Scientist: The target is a PIN domain-containing protein from Actinomycetota: MITTAIDSNILIDILFNDQEFAADSAAALTSSSMQGAVVICSVVIAEVAGYFPQAEAAQKFFSGIDAGITALDTKGAISAGQIWRHRSQKDRTRILPDYIVAAHAVEFADRLLTRDAGFTRMNVPGLVVVSPESLLA

The starting antibody Fv, numbered sequentially along each chain, is: VH: EVQLQQSGAELVKPGASVKLSCTASGFIFELSNIHWVKQRPEQGLEWIGRINLLIGLIRYDPKFQGKATITADTSSNSAYLQVSSLTSEDTAVYYCARASLFGMVMDYWGQGTSVTVSS VL: DIQMTQTTSSLSASLGDRVTISCRASQDVSVSLNWYQQKPDGTVKLLIYYTSNLQSGVPSRFSGSGSGTDYSLTISNLEQEDVATYFCQQSRKDPLTFGGGTKLEIK

Computed backbone of the complex, before any changes:
């Protein structure tokens, strides 16, 4: 059983029928739910929920994924902030929410599903990153 | 339970137009994609297009551009397909189908509407 | 456009048989391959989505497999209610496309 954390871009691809990515993102999400639990960080929920006209519609969308919603605890949040503070010069454009998503995935999942390859370059200890392409291969 | 109820059979003359309806229940209509599929006698299934009701995006197979028009009315939970400039090649059964918000999969289908074009 | 090919248009089998229906895509569809059943009365139902996932309410004697361009639907322990036409369909790229169908009859 493999627990997978889902990044915003996967859900957004599906929501908007992205012509290039929606099919693979949908297949990867489905594969993840068949392999084990799916978890979603509250930062990801906030970002995706902003596309819905009403809170009820966003709640229905997330309940249909059958995903665990877990908030990062104080210890994980401090860790995210410290990693962000000490990020390399190549990662200086990375915003703190990305480190919260990564820290949540390390604490609550076995891997993070995302199309953003930059997560691998953030040097977050213990983070395992998969893309739709690598997961479906 | 998810249901898609389609309008009744149509007998129409060449050159006319027809507007078919598909009324949904048992799910949040505005959070779905509704697809239209054509099946001619002795031919397979052809995807006409879909409407993403959340963002209002409509996509067509290029073969149906200008021939088919997909619309929706969220107040009545209904999607519509208009087929114009009818010829004998438009004689077919037309299905509507829902795609779940989480995938591109037509998981529930209407019963189909038969359209016969005869002079 | 991605062309979907079902080379067997008609198949006859006995009750209790295991049957396999093949489907080939003209290019890689990366597991985004679905199977539908159309009964003689015209009723269409989803059987299998994303290659191998069984739709809710579909009997477990139905299964799917494949990857890349080659996919198959297997029906074990064939029953009278399985008399239908079976279509594969790719959802990797617009326009969505279907195979020509395989009509299954019981002798």
């Amino acid at each position: 059983m493999i627990t997978t954390a889902i990044d915003s871009n996967i859900l957004i691809d599906i929501l908007f029928n992205d012509q290039e990515f929606a099919a693979d993102s949908a297949a990867a999400l489905t594969s993840s739910s068949m392999q084990g639990a799916v978890v979603i960080c509250s930062v990801v929920i906030a970002e995706v929920a902003g596309y819905f006209p009403q809170a009820e519609a966003a709640q229905k969308f997330f309940s249909g994924i059958d995903a665990g919603i877990t908030a990062l605890d104080t210890k994980g949040a401090i860790s995210a902030g410290q990693i962000w503070r000490h990020r390399s010069q190549k990662d200086r454009t990375r915003i703190l929410p990305d480190y919260i998503v990564a820290a949540h995935a390390v604490e609550f999942a076995d891997r993070l599903l995302t199309r953003d390859a930059g997560f691998t370059r953030m040097n977050v200890p213990g983070l395992v990153v998969v893309s739709p392409e690598s997961l479906l291969a | 339970e998810v249901q898609l109820q389609q309008s009744g059979a149509e007998l129409v003359k060449p050159g006319a137009s027809v507007k078919l309806s598909c009324t949904a229940s048992g799910f949040i209509f505005e959070l779905s994609n509704i697809h239209w599929v054509k099946q001619r006698p002795e031919q397979g299934l052809e995807w006409i297009g879909r409407i993403n009701l959340l963002i209002g995006l409509i996509r067509y197979d290029p073969k149906f551009q200008g021939k088919a028009t997909i619309t929706a009315d969220t107040s009545s939970n209904s999607a519509y397909l208009q087929v114009s400039s009818l010829t004998s090649e438009d004689t077919a059964v037309y299905y509507c189908a829902r795609a779940s918000l989480f995938g591109m999969v037509m998981d529930y289908w209407g019963q189909g509407t038969s359209v016969t074009v005869s002079s | 456009d991605i062309q979907m090919t079902q080379t067997t248009s008609s198949l006859s089998a006995s009750l209790g048989d295991r049957v396999t229906i093949s489907c080939r895509a003209s290019q890689d569809v990366s597991v985004s391959l679905n199977w539908y059943q159309q009964k003689p009365d015209g009723t269409v139902k989803l059987l299998i989505y994303y290659t191998s996932n069984l739709q809710s309410g579909v009997p477990s004697r139905f299964s799917g497999s494949g990857s890349g361009t080659d996919y198959s639907l297997t029906i074990s322990n064939l029953e009278q209610e399985d008399v239908a036409t079976y279509f594969c369909q790719q959802s990797r790229k617009d326009p969505l496309t279907f195979g020509g169908g395989t009509k299954l009859e019981i002798k």

Colleague: Every structure and outcome here is predicted, and none is measured.

Scientist: The first step makes heavy-chain p.Leu54Gly and light-chain p.Val31Gly. The leucine rests against target Leu15 and Phe52, the valine against target Leu136. Is binding predicted to be stronger than at the start?

Colleague: No, it is predicted to be far weaker, so the starting design remains our baseline. No reliable pose emerges, but glycine presumably gives up hydrophobic contact and loosens both loops.

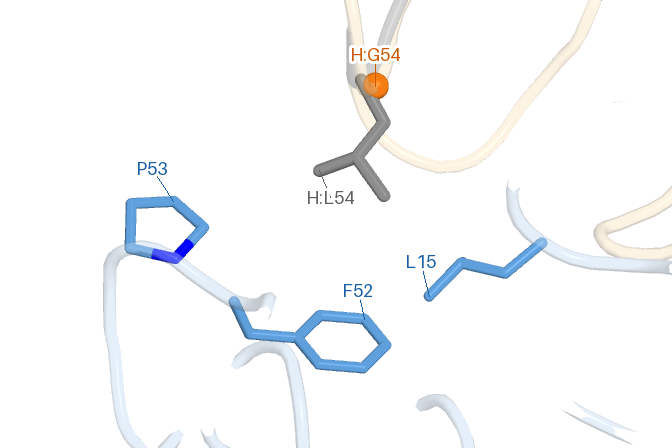
Heavy-chain p.Leu54Gly is overlaid on the baseline pose, with the old side chain gray, the new residue orange, and target Leu15, Phe52 and Pro53 blue. Throughout, dashed lines are the polar contacts of just the one model drawn; the description keeps to bonds found in a majority of the models.

Scientist: Heavy-chain Arg50 hydrogen-bonds to target Asn17, and heavy-chain Leu101 touches target Leu15 and Phe61. Do p.Arg50Gln and p.Leu101Ser impair binding?

Colleague: Yes, predicted binding is badly impaired, and the pose is uncertain. Glutamine may not reach Asn17, and small, polar serine probably leaves a hydrophobic patch uncovered.

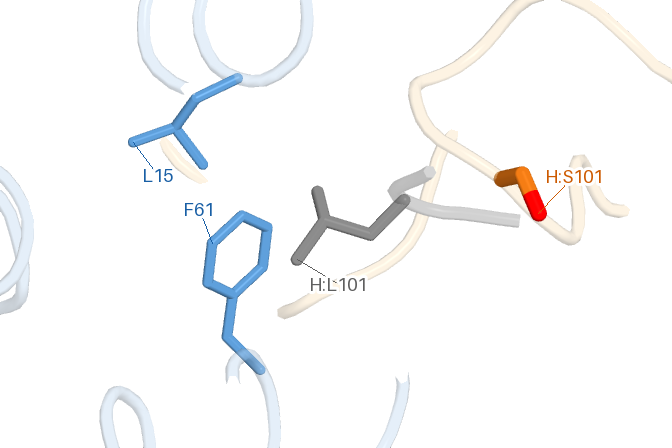
Heavy-chain p.Leu101Ser is overlaid on the baseline pose beside target Leu15 and Phe61.

Scientist: Take heavy-chain p.Leu31Asn and p.Ile55Arg with light-chain p.Arg92Lys. Leu31 grazes target Ala57, Ile55 lies against target Phe16, and Arg92 forms a salt bridge with target Asp24. Can I order this without losing binding?

Colleague: No, binding is expected to drop sharply. The new residues keep those partners, but heavy-chain Phe102 leaves target Phe61, Gly64 and Ile65 for Leu29. A charge beside hydrophobic Phe16 may shift the fit.

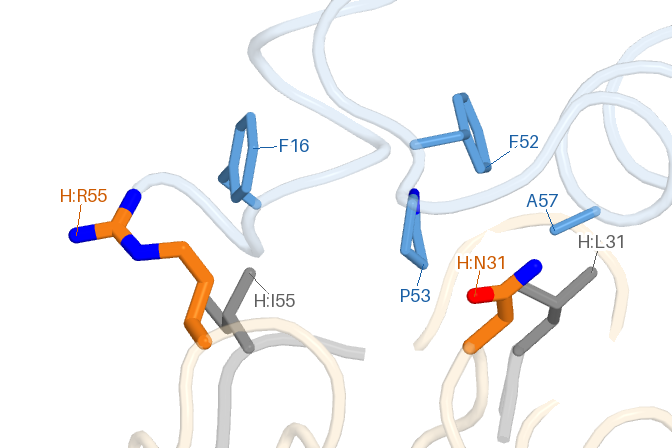
Heavy-chain p.Leu31Asn and p.Ile55Arg appear with target Phe16, Phe52, Pro53 and Ala57.

Scientist: Tell me if heavy-chain p.Arg59Lys and p.Leu101Pro with light-chain p.Ser32Asp compromise binding. Arg59 meets target Gln19, Leu101 covers target Leu15 and Phe61, and Ser32 skims target Ala23 and Ala27.

Colleague: Yes, modelled binding is severely compromised, with no dependable pose. Proline could distort the heavy-chain CDR3 loop, and aspartate could repel target Asp24.

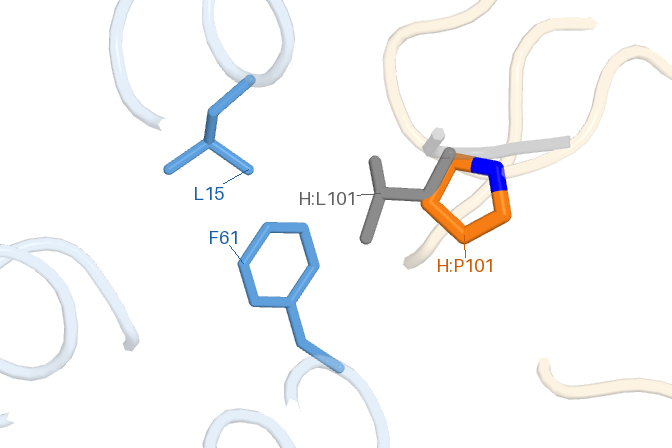
Heavy-chain p.Leu101Pro is overlaid on the baseline pose near target Leu15 and Phe61.

Scientist: Consider heavy-chain p.Asn33Phe, p.Asn52Leu and p.Arg59Ser. Asn33 brushes target Asn17, Asn52 hydrogen-bonds to it and to the target's Leu15 backbone, and Arg59 meets target Gln19. Would dropping this variant mean missing a better binder?

Colleague: No, drop it; predicted binding declines steeply. Ser59 bonds to Asn17, but Phe33 only grazes target Ile14, and Leu52 scarcely reaches Leu15. Leucine's side chain cannot hydrogen-bond, which may be part of the cost.

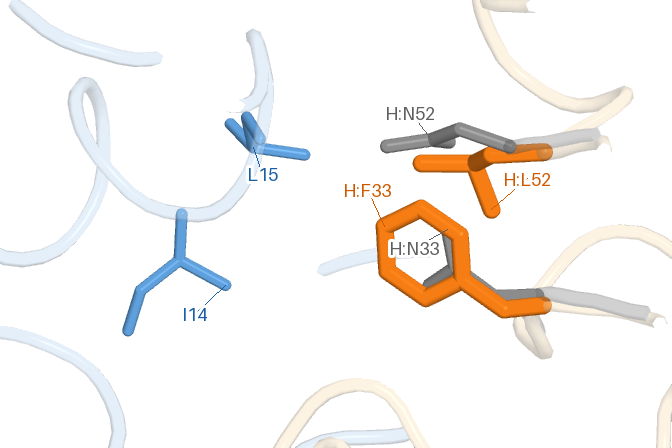
Heavy-chain p.Asn52Leu and p.Asn33Phe appear near target Ile14 and Leu15, with the old binder overlaid on the new pose.

Scientist: Heavy-chain Asn52 has those same hydrogen bonds, and heavy-chain Met104 just reaches target Asn17. Do p.Asn52Gln and p.Met104Gln weaken or strengthen binding?

Colleague: They strengthen it in the prediction, and both enter the baseline. Gln52 keeps the bond to the target's Leu15 backbone but loses Asn17, while Gln104 settles against target Ala26. Heavy-chain Leu54 trades target Leu15 for Phe61, and heavy-chain Ile55 and Leu57 gain target Leu15 and Phe16, respectively. The longer amide at 52 may let this hydrophobic loop seat better, though neither change is tested alone.

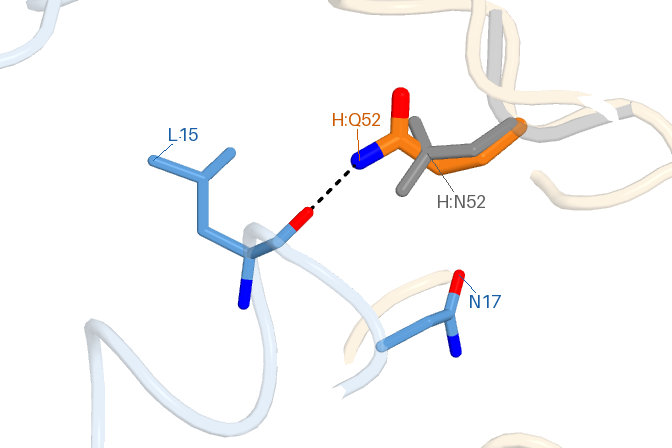
Heavy-chain p.Asn52Gln appears near target Leu15 and Asn17, with the old binder overlaid on the new pose.

Scientist: Heavy-chain Leu57 now touches target Phe16, and light-chain Asn53 skims target Met34. Do p.Leu57Met and p.Asn53Ala bring stronger binding?

Colleague: No, computed binding roughly matches the baseline, which stays. Met57 touches Phe16 and target Asn17, and Ala53 still skims Met34. Methionine seems an adequate hydrophobic substitute.

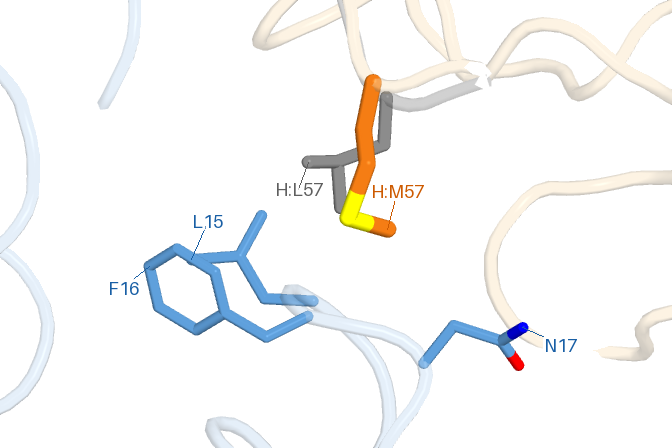
Heavy-chain p.Leu57Met is shown with target Leu15, Phe16 and Asn17.

Scientist: Heavy-chain Leu31 leans on target Lys60, and light-chain Val31 on target Leu136. Do heavy-chain p.Leu31Asp and light-chain p.Val31Tyr impair binding?

Colleague: Yes, predicted binding suffers greatly. Without a trustworthy pose, contacts can't explain it. Aspartate may lose useful nonpolar contact despite complementing lysine's charge, or tyrosine may be too bulky.

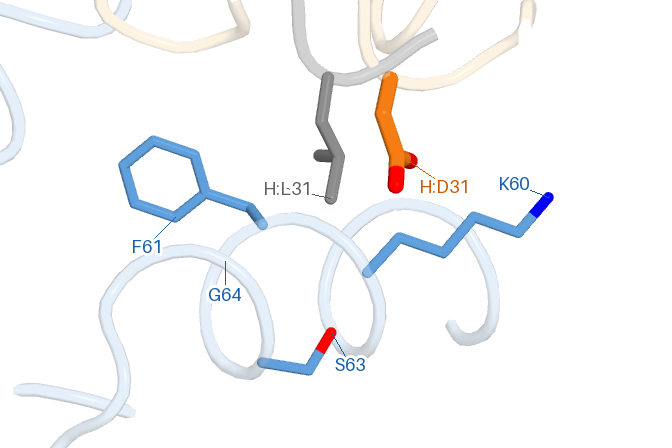
Heavy-chain p.Leu31Asp is shown with target Lys60, Phe61, Ser63 and Gly64.

Scientist: Take heavy-chain p.Gly103Arg with light-chain p.Ser32His and p.Arg92Lys. Gly103 and Ser32 lightly touch target Thr30 and Ala23, respectively, and Arg92 pairs with target Asp24. Can I order this without losing binding?

Colleague: Yes, binding is expected to improve, and all three join the baseline. Arg103 lies against Thr30, His32 rests on Ala23 and hydrogen-bonds to Asp24, and Lys92 keeps the salt bridge. Target Gln19 switches its hydrogen bond from light-chain Asp94 to heavy-chain Arg59. Larger side chains at 103 and 32 plausibly fill gaps, but the credit belongs to the set.

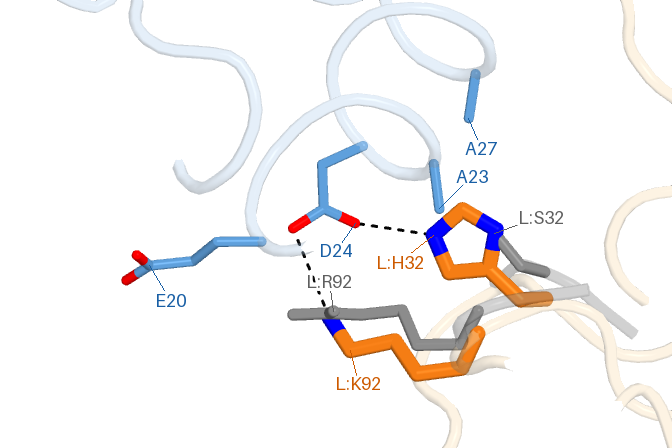
Light-chain p.Arg92Lys and p.Ser32His appear with target Glu20, Ala23, Asp24 and Ala27.

Scientist: Tell me if heavy-chain p.Glu30Asp and p.Ser100Gly with light-chain p.Lys93Arg compromise binding. Glu30 forms a salt bridge with target Lys60; the others have no lasting target contact.

Colleague: No, predicted binding is intact but no better, so the baseline stands. Asp30 keeps the bridge, Gly100 finds no steady partner, and Arg93 brushes target Gln19 and Glu20. Conserving the charges is probably enough.

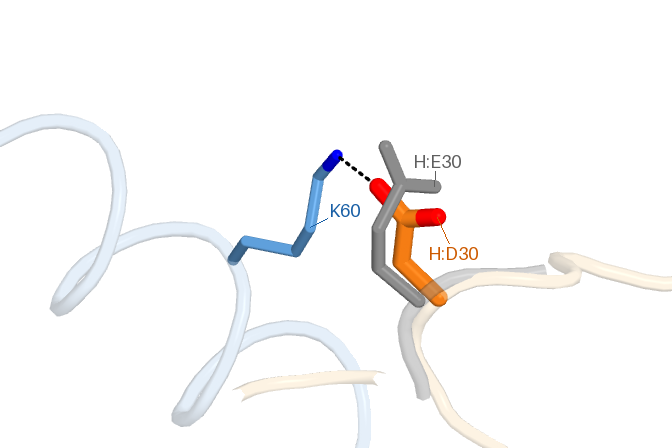
Heavy-chain p.Glu30Asp is shown with target Lys60.

Scientist: Suppose heavy-chain p.Glu30Asp comes with light-chain p.His32Phe. Glu30 pairs with target Lys60, while His32 meets target Ala23 and bonds to Asp24. Would skipping this step mean missing a better binder?

Colleague: No, skip it; modelled binding falls far below the baseline. Asp30 keeps its bridge. Phe32 contacts target Ala23, Asp24 and Ala27 without the hydrogen bond, and heavy-chain Arg50 loses its bond to target Asn17. Since Asp30 is tolerated in the previous step, phenylalanine beside an acid is the likelier cause.

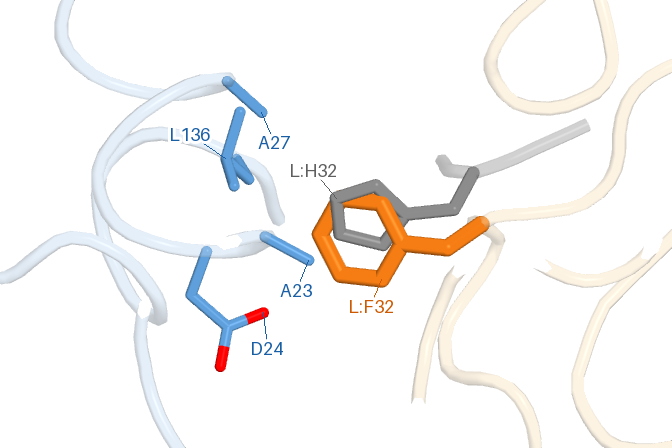
Light-chain p.His32Phe appears with target Ala23, Asp24, Ala27 and Leu136.

Scientist: Heavy-chain Leu31 touches target Lys60, Arg59 hydrogen-bonds to target Gln19, and Gln104 meets target Ala26. Do heavy-chain p.Leu31Glu, p.Arg59His and p.Gln104Leu weaken or strengthen binding?

Colleague: They weaken predicted binding. Glu31 keeps Lys60 and bonds to target Ser63, and Leu104 covers target Ala22 and Ala26. However, His59 hardly reaches Gln19, and heavy-chain Leu57 and Leu101 lose target Phe16 and Ile14, respectively. Those losses may outweigh the gains.

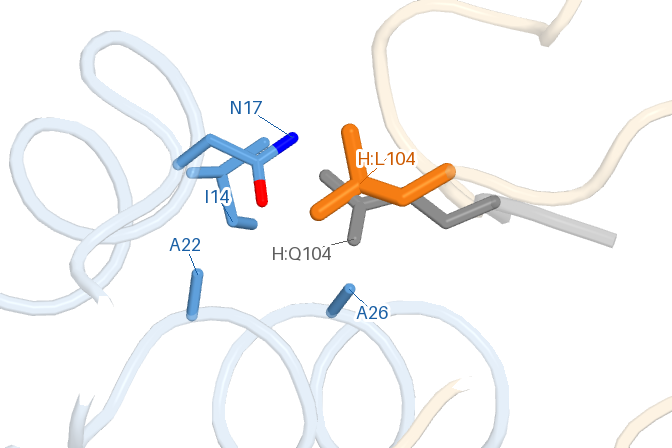
Heavy-chain p.Gln104Leu appears with target Ile14, Asn17, Ala22 and Ala26.

Scientist: Can I safely order just heavy-chain p.Glu30Asp and light-chain p.Lys93Arg? Glu30 bridges to target Lys60, and Lys93 has no steady partner.

Colleague: Yes, binding is expected to hold steady, leaving the baseline unchanged. Asp30 retains the bridge, and Arg93 hydrogen-bonds to the target's Glu20 backbone, perhaps gaining little over bonding to water.

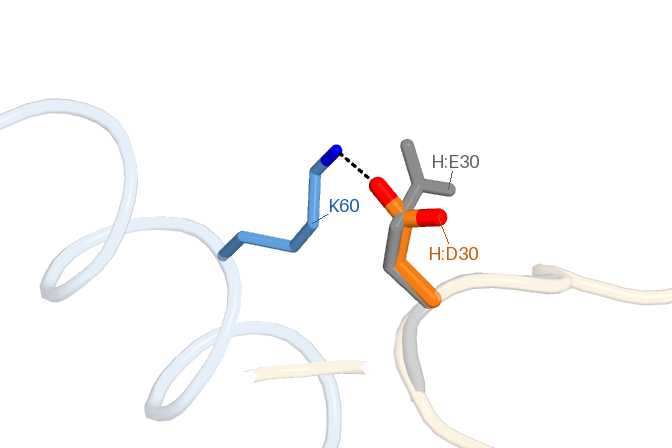
Heavy-chain p.Glu30Asp is drawn beside target Lys60.

Scientist: Tell me if heavy-chain p.Ile28Gln and light-chain p.His32Arg compromise binding. Ile28 rests on target Lys60, and His32 engages target Ala23 and Asp24.

Colleague: Yes, computed binding is heavily compromised. Arg32 keeps Ala23 and forms a salt bridge with Asp24, but Gln28 merely grazes target Ser63. Heavy-chain Arg50 and Arg59 lose their bonds to target Asn17 and Gln19. Either change could be displacing the binder at a cost the new bridge cannot repay.

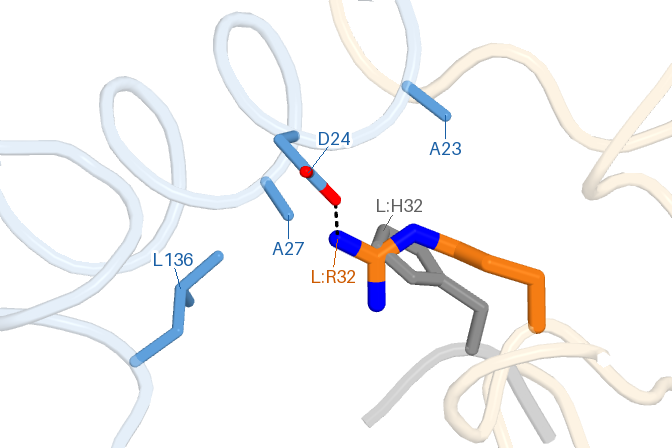
Light-chain p.His32Arg appears with target Ala23, Asp24, Ala27 and Leu136.

Scientist: Neither heavy-chain Leu53 nor light-chain Lys93 consistently touches the target. Do p.Leu53Ile and p.Lys93Arg bring stronger binding?

Colleague: No, predicted binding is about the same, so neither is kept. Ile53 remains without a steady partner, and Arg93 again bonds to the target's Glu20 backbone, apparently to little effect.

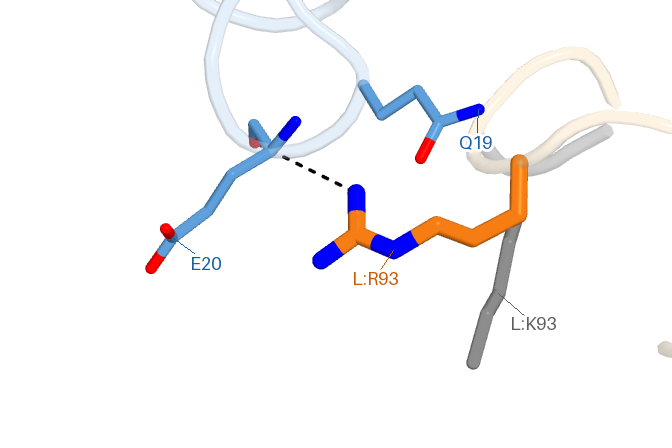
Light-chain p.Lys93Arg is shown with target Gln19 and Glu20.

Scientist: Which design is best overall?

Colleague: The one carrying heavy-chain p.Asn52Gln, p.Gly103Arg and p.Met104Gln with light-chain p.Ser32His and p.Arg92Lys. Its interface is confidently modelled, and it is predicted to bind far better than the start: VH: EVQLQQSGAELVKPGASVKLSCTASGFIFELSNIHWVKQRPEQGLEWIGRIQLLIGLIRYDPKFQGKATITADTSSNSAYLQVSSLTSEDTAVYYCARASLFRQVMDYWGQGTSVTVSS VL: DIQMTQTTSSLSASLGDRVTISCRASQDVSVHLNWYQQKPDGTVKLLIYYTSNLQSGVPSRFSGSGSGTDYSLTISNLEQEDVATYFCQQSKKDPLTFGGGTKLEIK

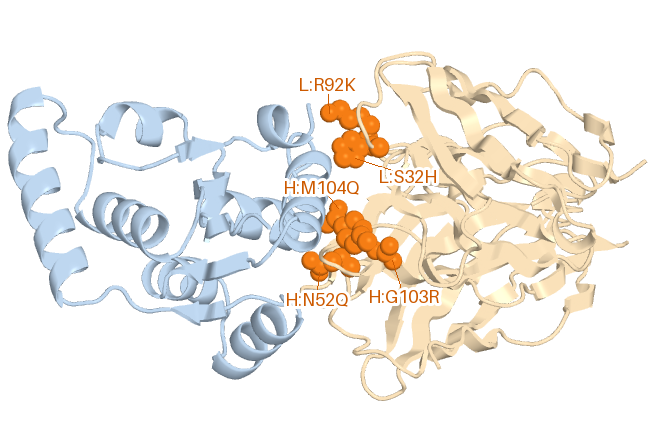
The whole final complex shows the target in pale blue, the binder in pale orange, and side chains that differ from the start as orange spheres.

Scientist: What does this target want from a binder?

Colleague: The predictions favor a hydrophobic center: heavy-chain Leu54, Ile55 and Leu57 over target Leu15, Phe16, Phe52 and Phe61, and heavy-chain Leu101 and Phe102 around target Ile14 and Phe61. Beside it, they favor hydrogen bonds from heavy-chain Arg50, Gln52 and Arg59 to the target's Asn17, Leu15 backbone and Gln19, respectively.

Along the target helix, the favored design sets heavy-chain Arg103 and Gln104 against Thr30 and Ala26, and gives Asp24 a hydrogen bond from light-chain His32 and a positive charge from light-chain Lys92. Target Lys60 takes either acid at heavy-chain 30, flanked by aliphatic side chains at 28 and 31.

Because changes come in groups, individual blame is tentative. Still, the predictions argue against shrinking or charging the hydrophobic center, putting acids at heavy-chain 31, or replacing light-chain His32 with phenylalanine or arginine. They favor filling gaps while keeping the central contacts in place.